Antibody Fv designs against a bacterial Rieske 2Fe-2S protein

The target is a bacterial Rieske 2Fe-2S domain-containing protein: MTEYKKVCPASEIPEGEAVRVEVDGVPVALVRTEGEIYACHDVCTHEEVPLSEGDIEGTTIECWLHGSCFDLLTGQPTSLPATEPVAIYPVKIDGDDVLVAVDDKKG

The starting Fv, with heavy and light chains each numbered sequentially: VH: DVQLQESGPSLVKPSQTLSLTCSVTGDSISRGVWSWIRKFPGNRLEYMGYVFYPDWNYYNPSLKSRISITRDTSKNQYYLDLNSVTTEDTATYYCANLKRDYWGQGTLVTVSA VL: DIVLTQSPATLSVTPGNSVSLSCRASQSIDDVLHWYQQKSHESPRLLIKYASTLESGIPSRFRGRGRGTRFRLSINSVETEDFGMYFCQQRLSLPITFGGGTKLEIK

All structures and changes in binding described here are computed predictions, not laboratory measurements.

The first design changes light Ser93, which grazes target Glu47, to Ile. It is predicted to bind worse, so the starting Fv remains the running best. No reliable pose emerges, though a branched hydrocarbon may be a poor neighbor for a carboxylate.

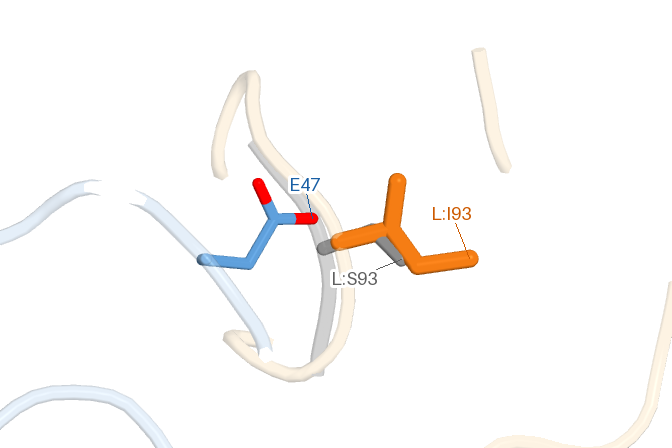
Light Ser93 to Ile beside target Glu47, with the old side chain gray, the new one orange and the target blue. Dashes in these pictures mark polar contacts in a single prediction; the text counts only contacts that most of the models share.

The next design pairs light Asp30 to Phe with light Leu92 to Asp. The original aspartate skims target Leu80, and the leucine rests on target His46 and Pro81. Predicted affinity rises, and both replacements enter the running best. Light Phe30 covers target Leu80 and Pro81, light Asp92 hydrogen-bonds to target His46 through backbone and side chain, and light Val32 gains contact with target Pro81. Both new residues seem better matched to their surroundings, but their contributions cannot be separated.

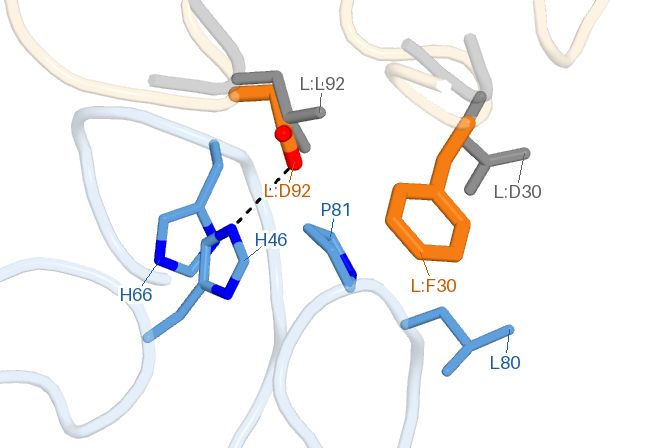
Light Leu92 to Asp and Asp30 to Phe, with target His46, His66, Leu80 and Pro81.

Heavy Tyr50 to Phe comes with light Val32 to Gly. The tyrosine brushes target Glu48, Val49, Pro50 and Trp64, while the valine sits against target His66 and Pro81. The pair underperforms in silico. Heavy Phe50 meets target Val49, but light Gly32 makes no lasting contact, and hydrogen bonds from light Tyr50 to target Gly67 and light Asp92 to target His46 disappear. Removing the valine may loosen this area, although either replacement could be responsible.

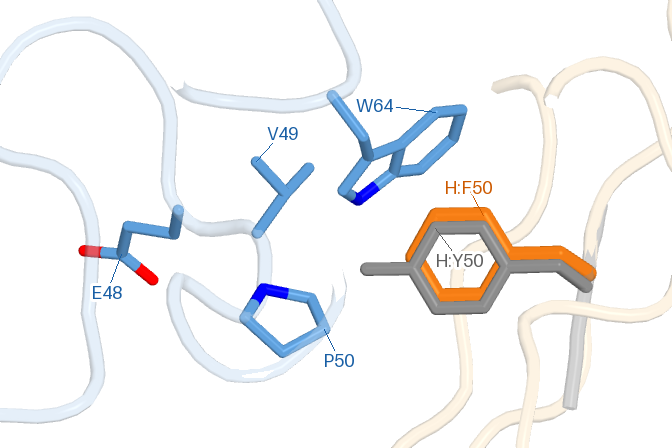
Heavy Tyr50 to Phe near target Glu48, Val49, Pro50 and Trp64.

Heavy Phe52 to Leu and light Asp92 to Phe alter a ring lying on target Pro50 and Glu53 and the hydrogen-bond partner of target His46. Together they are expected to reduce affinity. Heavy Leu52 keeps only target Pro50, and light Phe92 touches target His46 and Pro81 without hydrogen bonds. Either loss could matter.

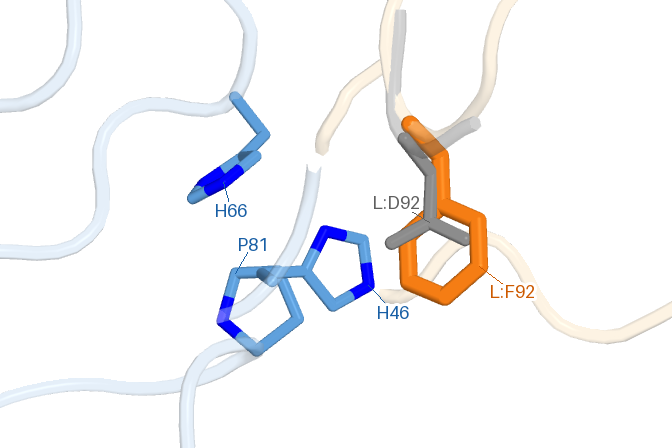
Light Asp92 to Phe with target His46, His66 and Pro81.

Another design combines heavy Lys99 to His with light Leu94 to Phe. The lysine forms a salt bridge with target Asp55 and hydrogen-bonds to the backbone of target Glu53; the leucine contacts target Glu47 and Leu65. Predicted affinity falls. Heavy His99 hydrogen-bonds to target Asp55 and touches target Trp64, while light Phe94 adds target Val49. The extra packing may not repay the lost salt bridge, though neither replacement is tested alone.

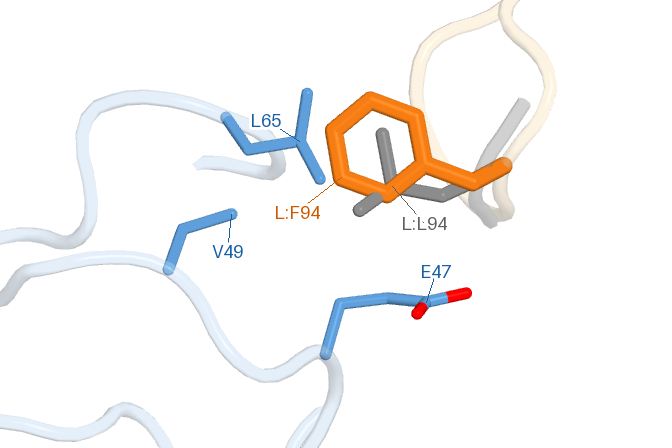
Light Leu94 to Phe with target Glu47, Val49 and Leu65.

Light Leu94 to Lys changes that same leucine, whose backbone also hydrogen-bonds to target Glu47. The design is predicted to bind far worse. Its placement on the target is uncertain, but target Leu65 plausibly needs a nonpolar partner, despite the acid nearby.

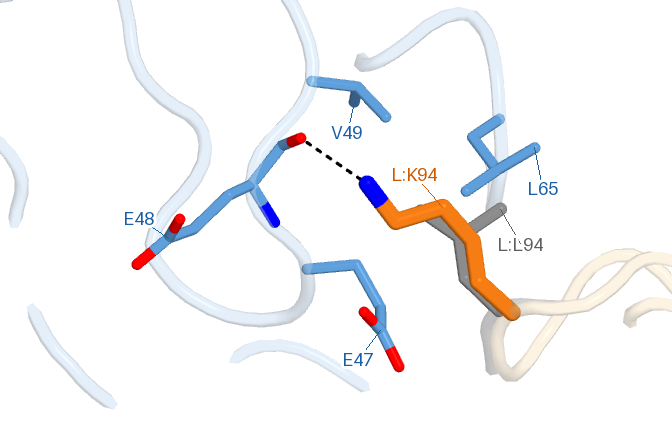
Light Leu94 to Lys with target Glu47, Glu48, Val49 and Leu65.

Heavy Gly32 to Leu adds a side chain where the running best only just reaches target Glu53. This is predicted to be strongly deleterious. There is no dependable pose to interpret; leucine may not fit, or the loop may need a backbone shape that glycine allows.

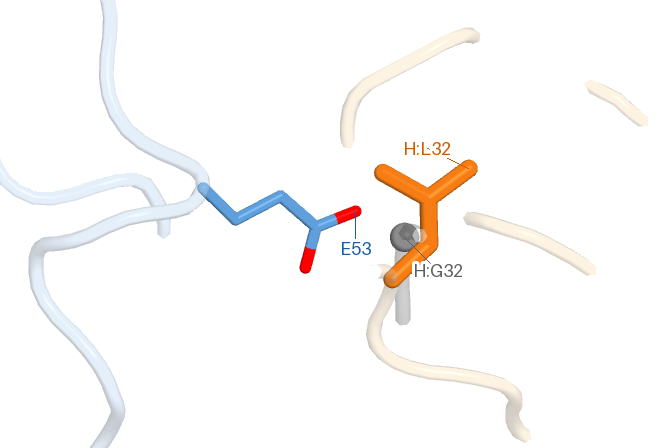
Heavy Gly32 to Leu beside target Glu53.

Heavy Tyr53 to Arg replaces a ring that leans on target Arg20. The design outperforms the running best in silico and takes its place. The contacts do not explain why: the new arginine lies close to target Arg20, where like charges would ordinarily repel.

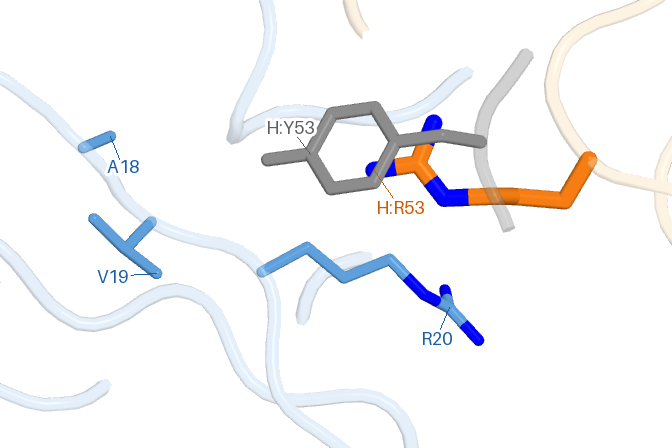
Heavy Tyr53 to Arg with target Ala18, Val19 and Arg20.

Heavy Trp56 to Phe changes a residue spanning target Arg20, Val43, Val49 and Pro50. Predicted affinity falls sharply. The smaller ring keeps the nonpolar partners and reaches target Glu48, but leaves target Arg20, and heavy Val33 loses target Glu53. The breadth of the indole is probably needed to cover this surface.

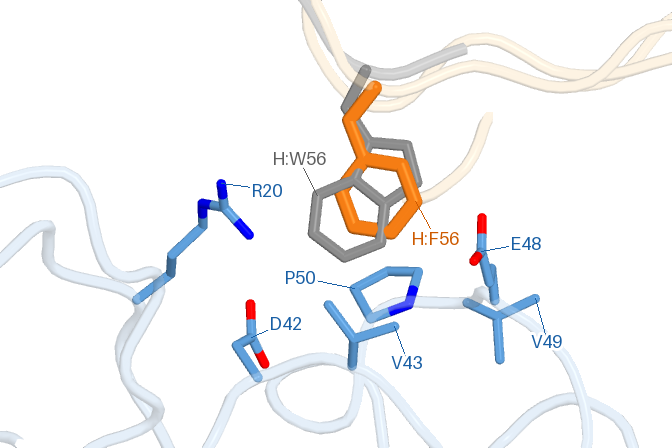
Heavy Trp56 to Phe with target Arg20, Val43, Glu48, Val49 and Pro50.

Light Asp92 to Phe now appears alone, replacing the residue hydrogen-bonded to target His46. It is predicted to bind worse. The ring lies against target His46 and Pro81 without those bonds, and heavy Tyr50 slips off target Val49. This suggests that hydrogen bonding is worth more than nonpolar bulk at light position 92.

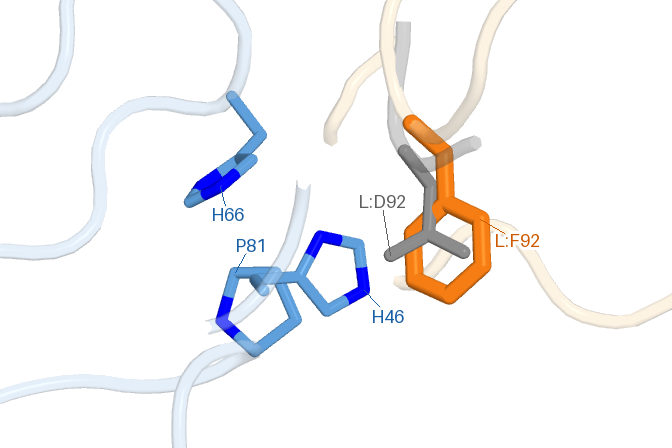
Light Asp92 to Phe near target His46, His66 and Pro81.

Heavy Val33 to Thr accompanies light Tyr50 to Met. The valine contacts target Glu53 and Trp64; the tyrosine lies on target His66 and Gly67, hydrogen-bonding to the latter's backbone. The combination is expected to reduce affinity. Heavy Thr33 trades target Glu53 for Pro50, and light Met50 retains only target His66. The missing hydrogen bond is one possible cause, confounded with the heavy-chain change.

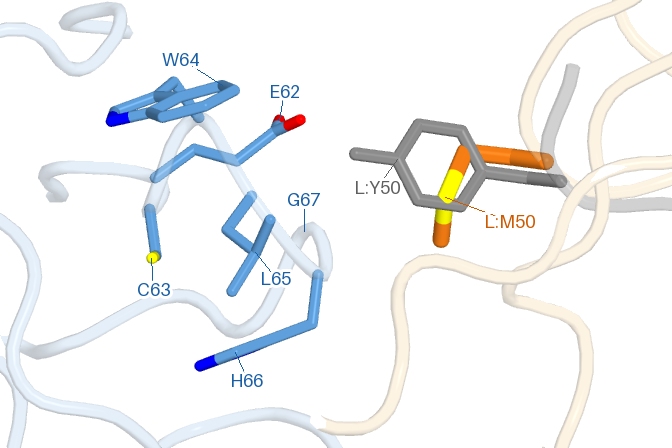
Light Tyr50 to Met beside target residues Glu62 through Gly67.

One design joins heavy Ser30 to Lys, heavy Asn57 to Ile and light Ser93 to Arg. Neither heavy residue consistently touches the target, and the light serine grazes target Glu47. The set is expected to enhance affinity, and all three are carried forward. Light Arg93 forms a salt bridge with target Glu47, rests on target His46 and hydrogen-bonds to its backbone. The heavy replacements still make no stable contact, so the arginine is the likeliest contributor, though it is not isolated.

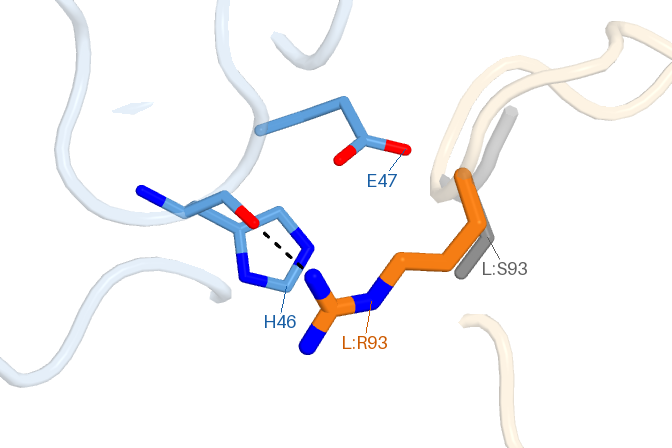
Light Ser93 to Arg with target His46 and Glu47.

Heavy Phe52 to Trp enlarges the ring on target Pro50 and Glu53. It is predicted to be about neutral, and the running best keeps phenylalanine. Tryptophan adds contact with target Arg20 and a hydrogen bond to target Glu53, while heavy Trp56 loses target Asp42. Gains and losses may cancel.

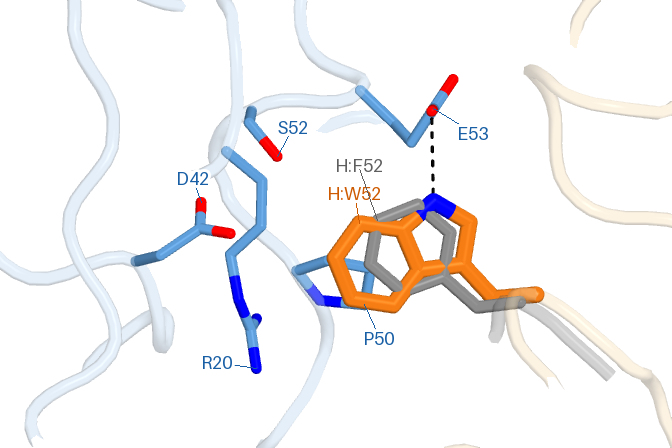
Heavy Phe52 to Trp with target Arg20, Asp42, Pro50 and Glu53.

Heavy Tyr50 to Pro replaces the ring that brushes target Glu48, Val49, Pro50 and Trp64. Predicted affinity rises, making this the running best. The proline has no persistent target contact, but its neighbors shift. Heavy Phe52 reaches target Trp64, and heavy Arg53 leaves target Arg20 to hydrogen-bond with target Ala18 and Glu53, as heavy Arg31 and Gly32 give up their bonds to those residues. The effect appears indirect, perhaps through a reshaped loop.

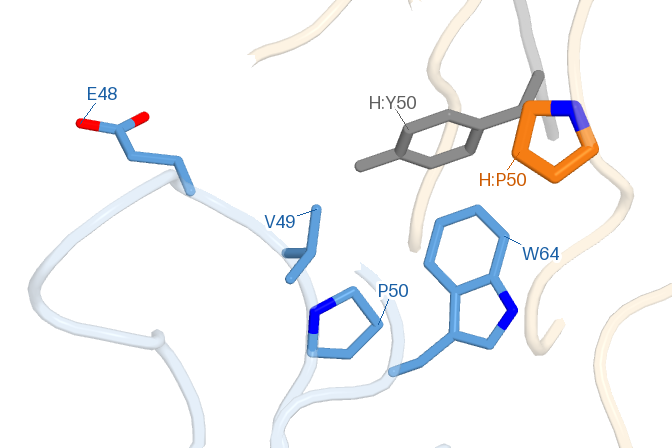
Heavy Tyr50 to Pro near target Glu48, Val49, Pro50 and Trp64.

Heavy Arg53 to Pro is paired with light Val32 to Ser. Besides its hydrogen bonds, the arginine has a salt bridge to target Glu53; the valine sits on target His66 and Pro81. This design underperforms by a wide margin in silico. Heavy Pro53 touches only target Arg20, heavy Asp55 stops packing against that residue, and light Ser32 scarcely reaches the valine's partners. Both polar and nonpolar losses may contribute.

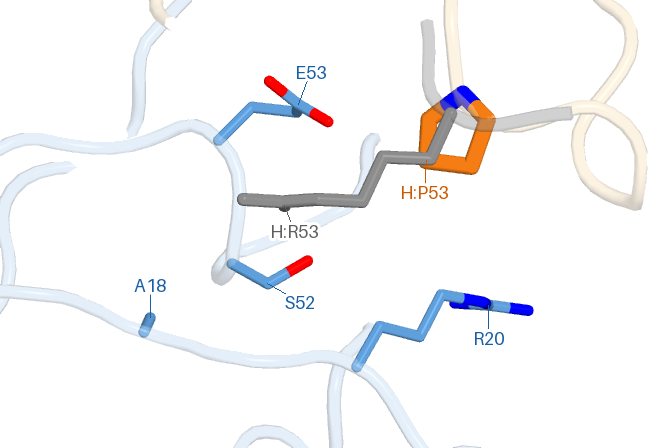
Heavy Arg53 to Pro with target Ala18, Arg20, Ser52 and Glu53.

Light Phe30 to Met exchanges the ring resting on target Pro81. The replacement is predicted to be deleterious. Methionine still reaches that proline, but light Asp92 no longer packs against target His46. A flat, rigid ring may seat this area better than a flexible chain.

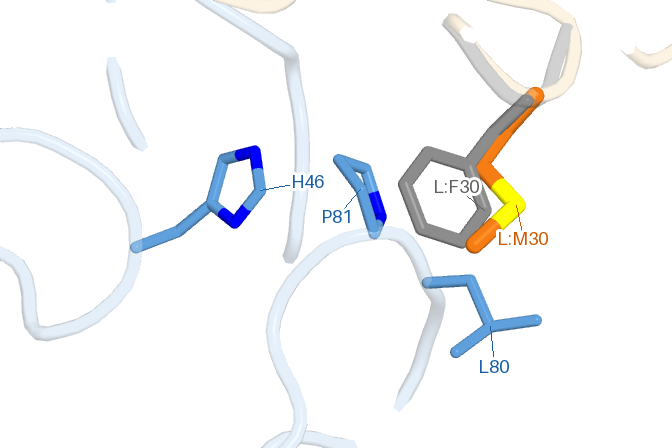
Light Phe30 to Met with target His46, Leu80 and Pro81.

Heavy Val33 to His changes the side chain against target Glu53 and Trp64. It is predicted to bind worse. Histidine keeps target Trp64 and hydrogen-bonds to its backbone, and heavy Gly32 and Pro50 also engage that tryptophan. However, the histidine misses target Glu53, and heavy Asp55 loses its packing against target Arg20, which may outweigh the additions.

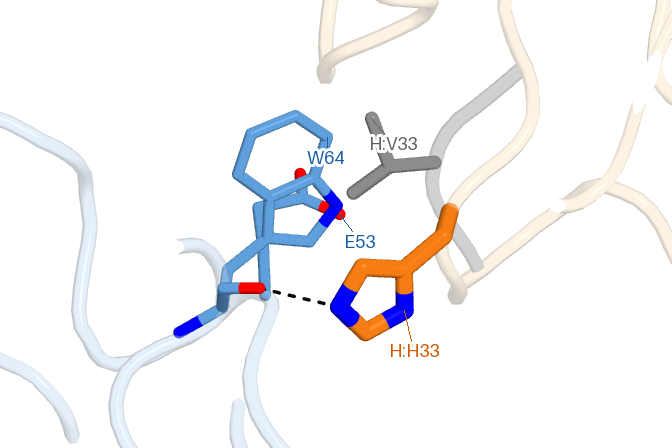
Heavy Val33 to His with target Glu53 and Trp64.

The overall best design carries heavy Ser30 to Lys, Tyr50 to Pro, Tyr53 to Arg and Asn57 to Ile, with light Asp30 to Phe, Leu92 to Asp and Ser93 to Arg. It is predicted to bind far better than the starting Fv, with a confidently modelled interface.

Its sequence: VH: DVQLQESGPSLVKPSQTLSLTCSVTGDSIKRGVWSWIRKFPGNRLEYMGPVFRPDWIYYNPSLKSRISITRDTSKNQYYLDLNSVTTEDTATYYCANLKRDYWGQGTLVTVSA VL: DIVLTQSPATLSVTPGNSVSLSCRASQSIFDVLHWYQQKSHESPRLLIKYASTLESGIPSRFRGRGRGTRFRLSINSVETEDFGMYFCQQRDRLPITFGGGTKLEIK

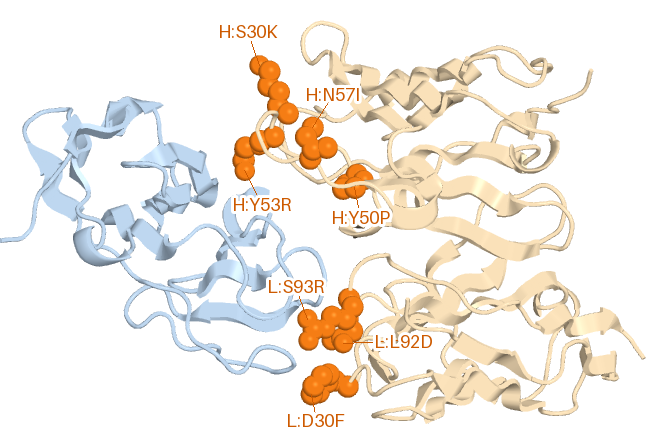
The final complex, with the target pale blue, the binder pale orange and side chains that differ from the start as orange spheres.

On the heavy chain, the predictions favor a broad Trp56 over target Arg20, Val43, Val49 and Pro50, an aromatic residue at position 52, compact Val33 beside target Trp64, and proline at position 50. Complementary charges surround this packing: heavy Arg53 meets target Glu53, heavy Lys99 meets target Asp55 and Glu62, heavy Arg100 also meets target Asp55, and heavy Asp55 pairs with target Arg20.

On the light chain, they favor aromatic Phe30 and nonpolar Val32 at target Pro81, Leu94 alongside Arg91 and Ile96 at target Leu65, hydrogen-bonding Asp92 at target His46, and positive Arg93 at target Glu47.

The predictions argue most strongly against leucine at heavy 32, a smaller ring at heavy 56, lysine at light 94, and heavy Pro53 combined with light Ser32. They also disfavor hydrophobic replacements at light 92 and 93, and suggest caution wherever a new contact displaces an established one.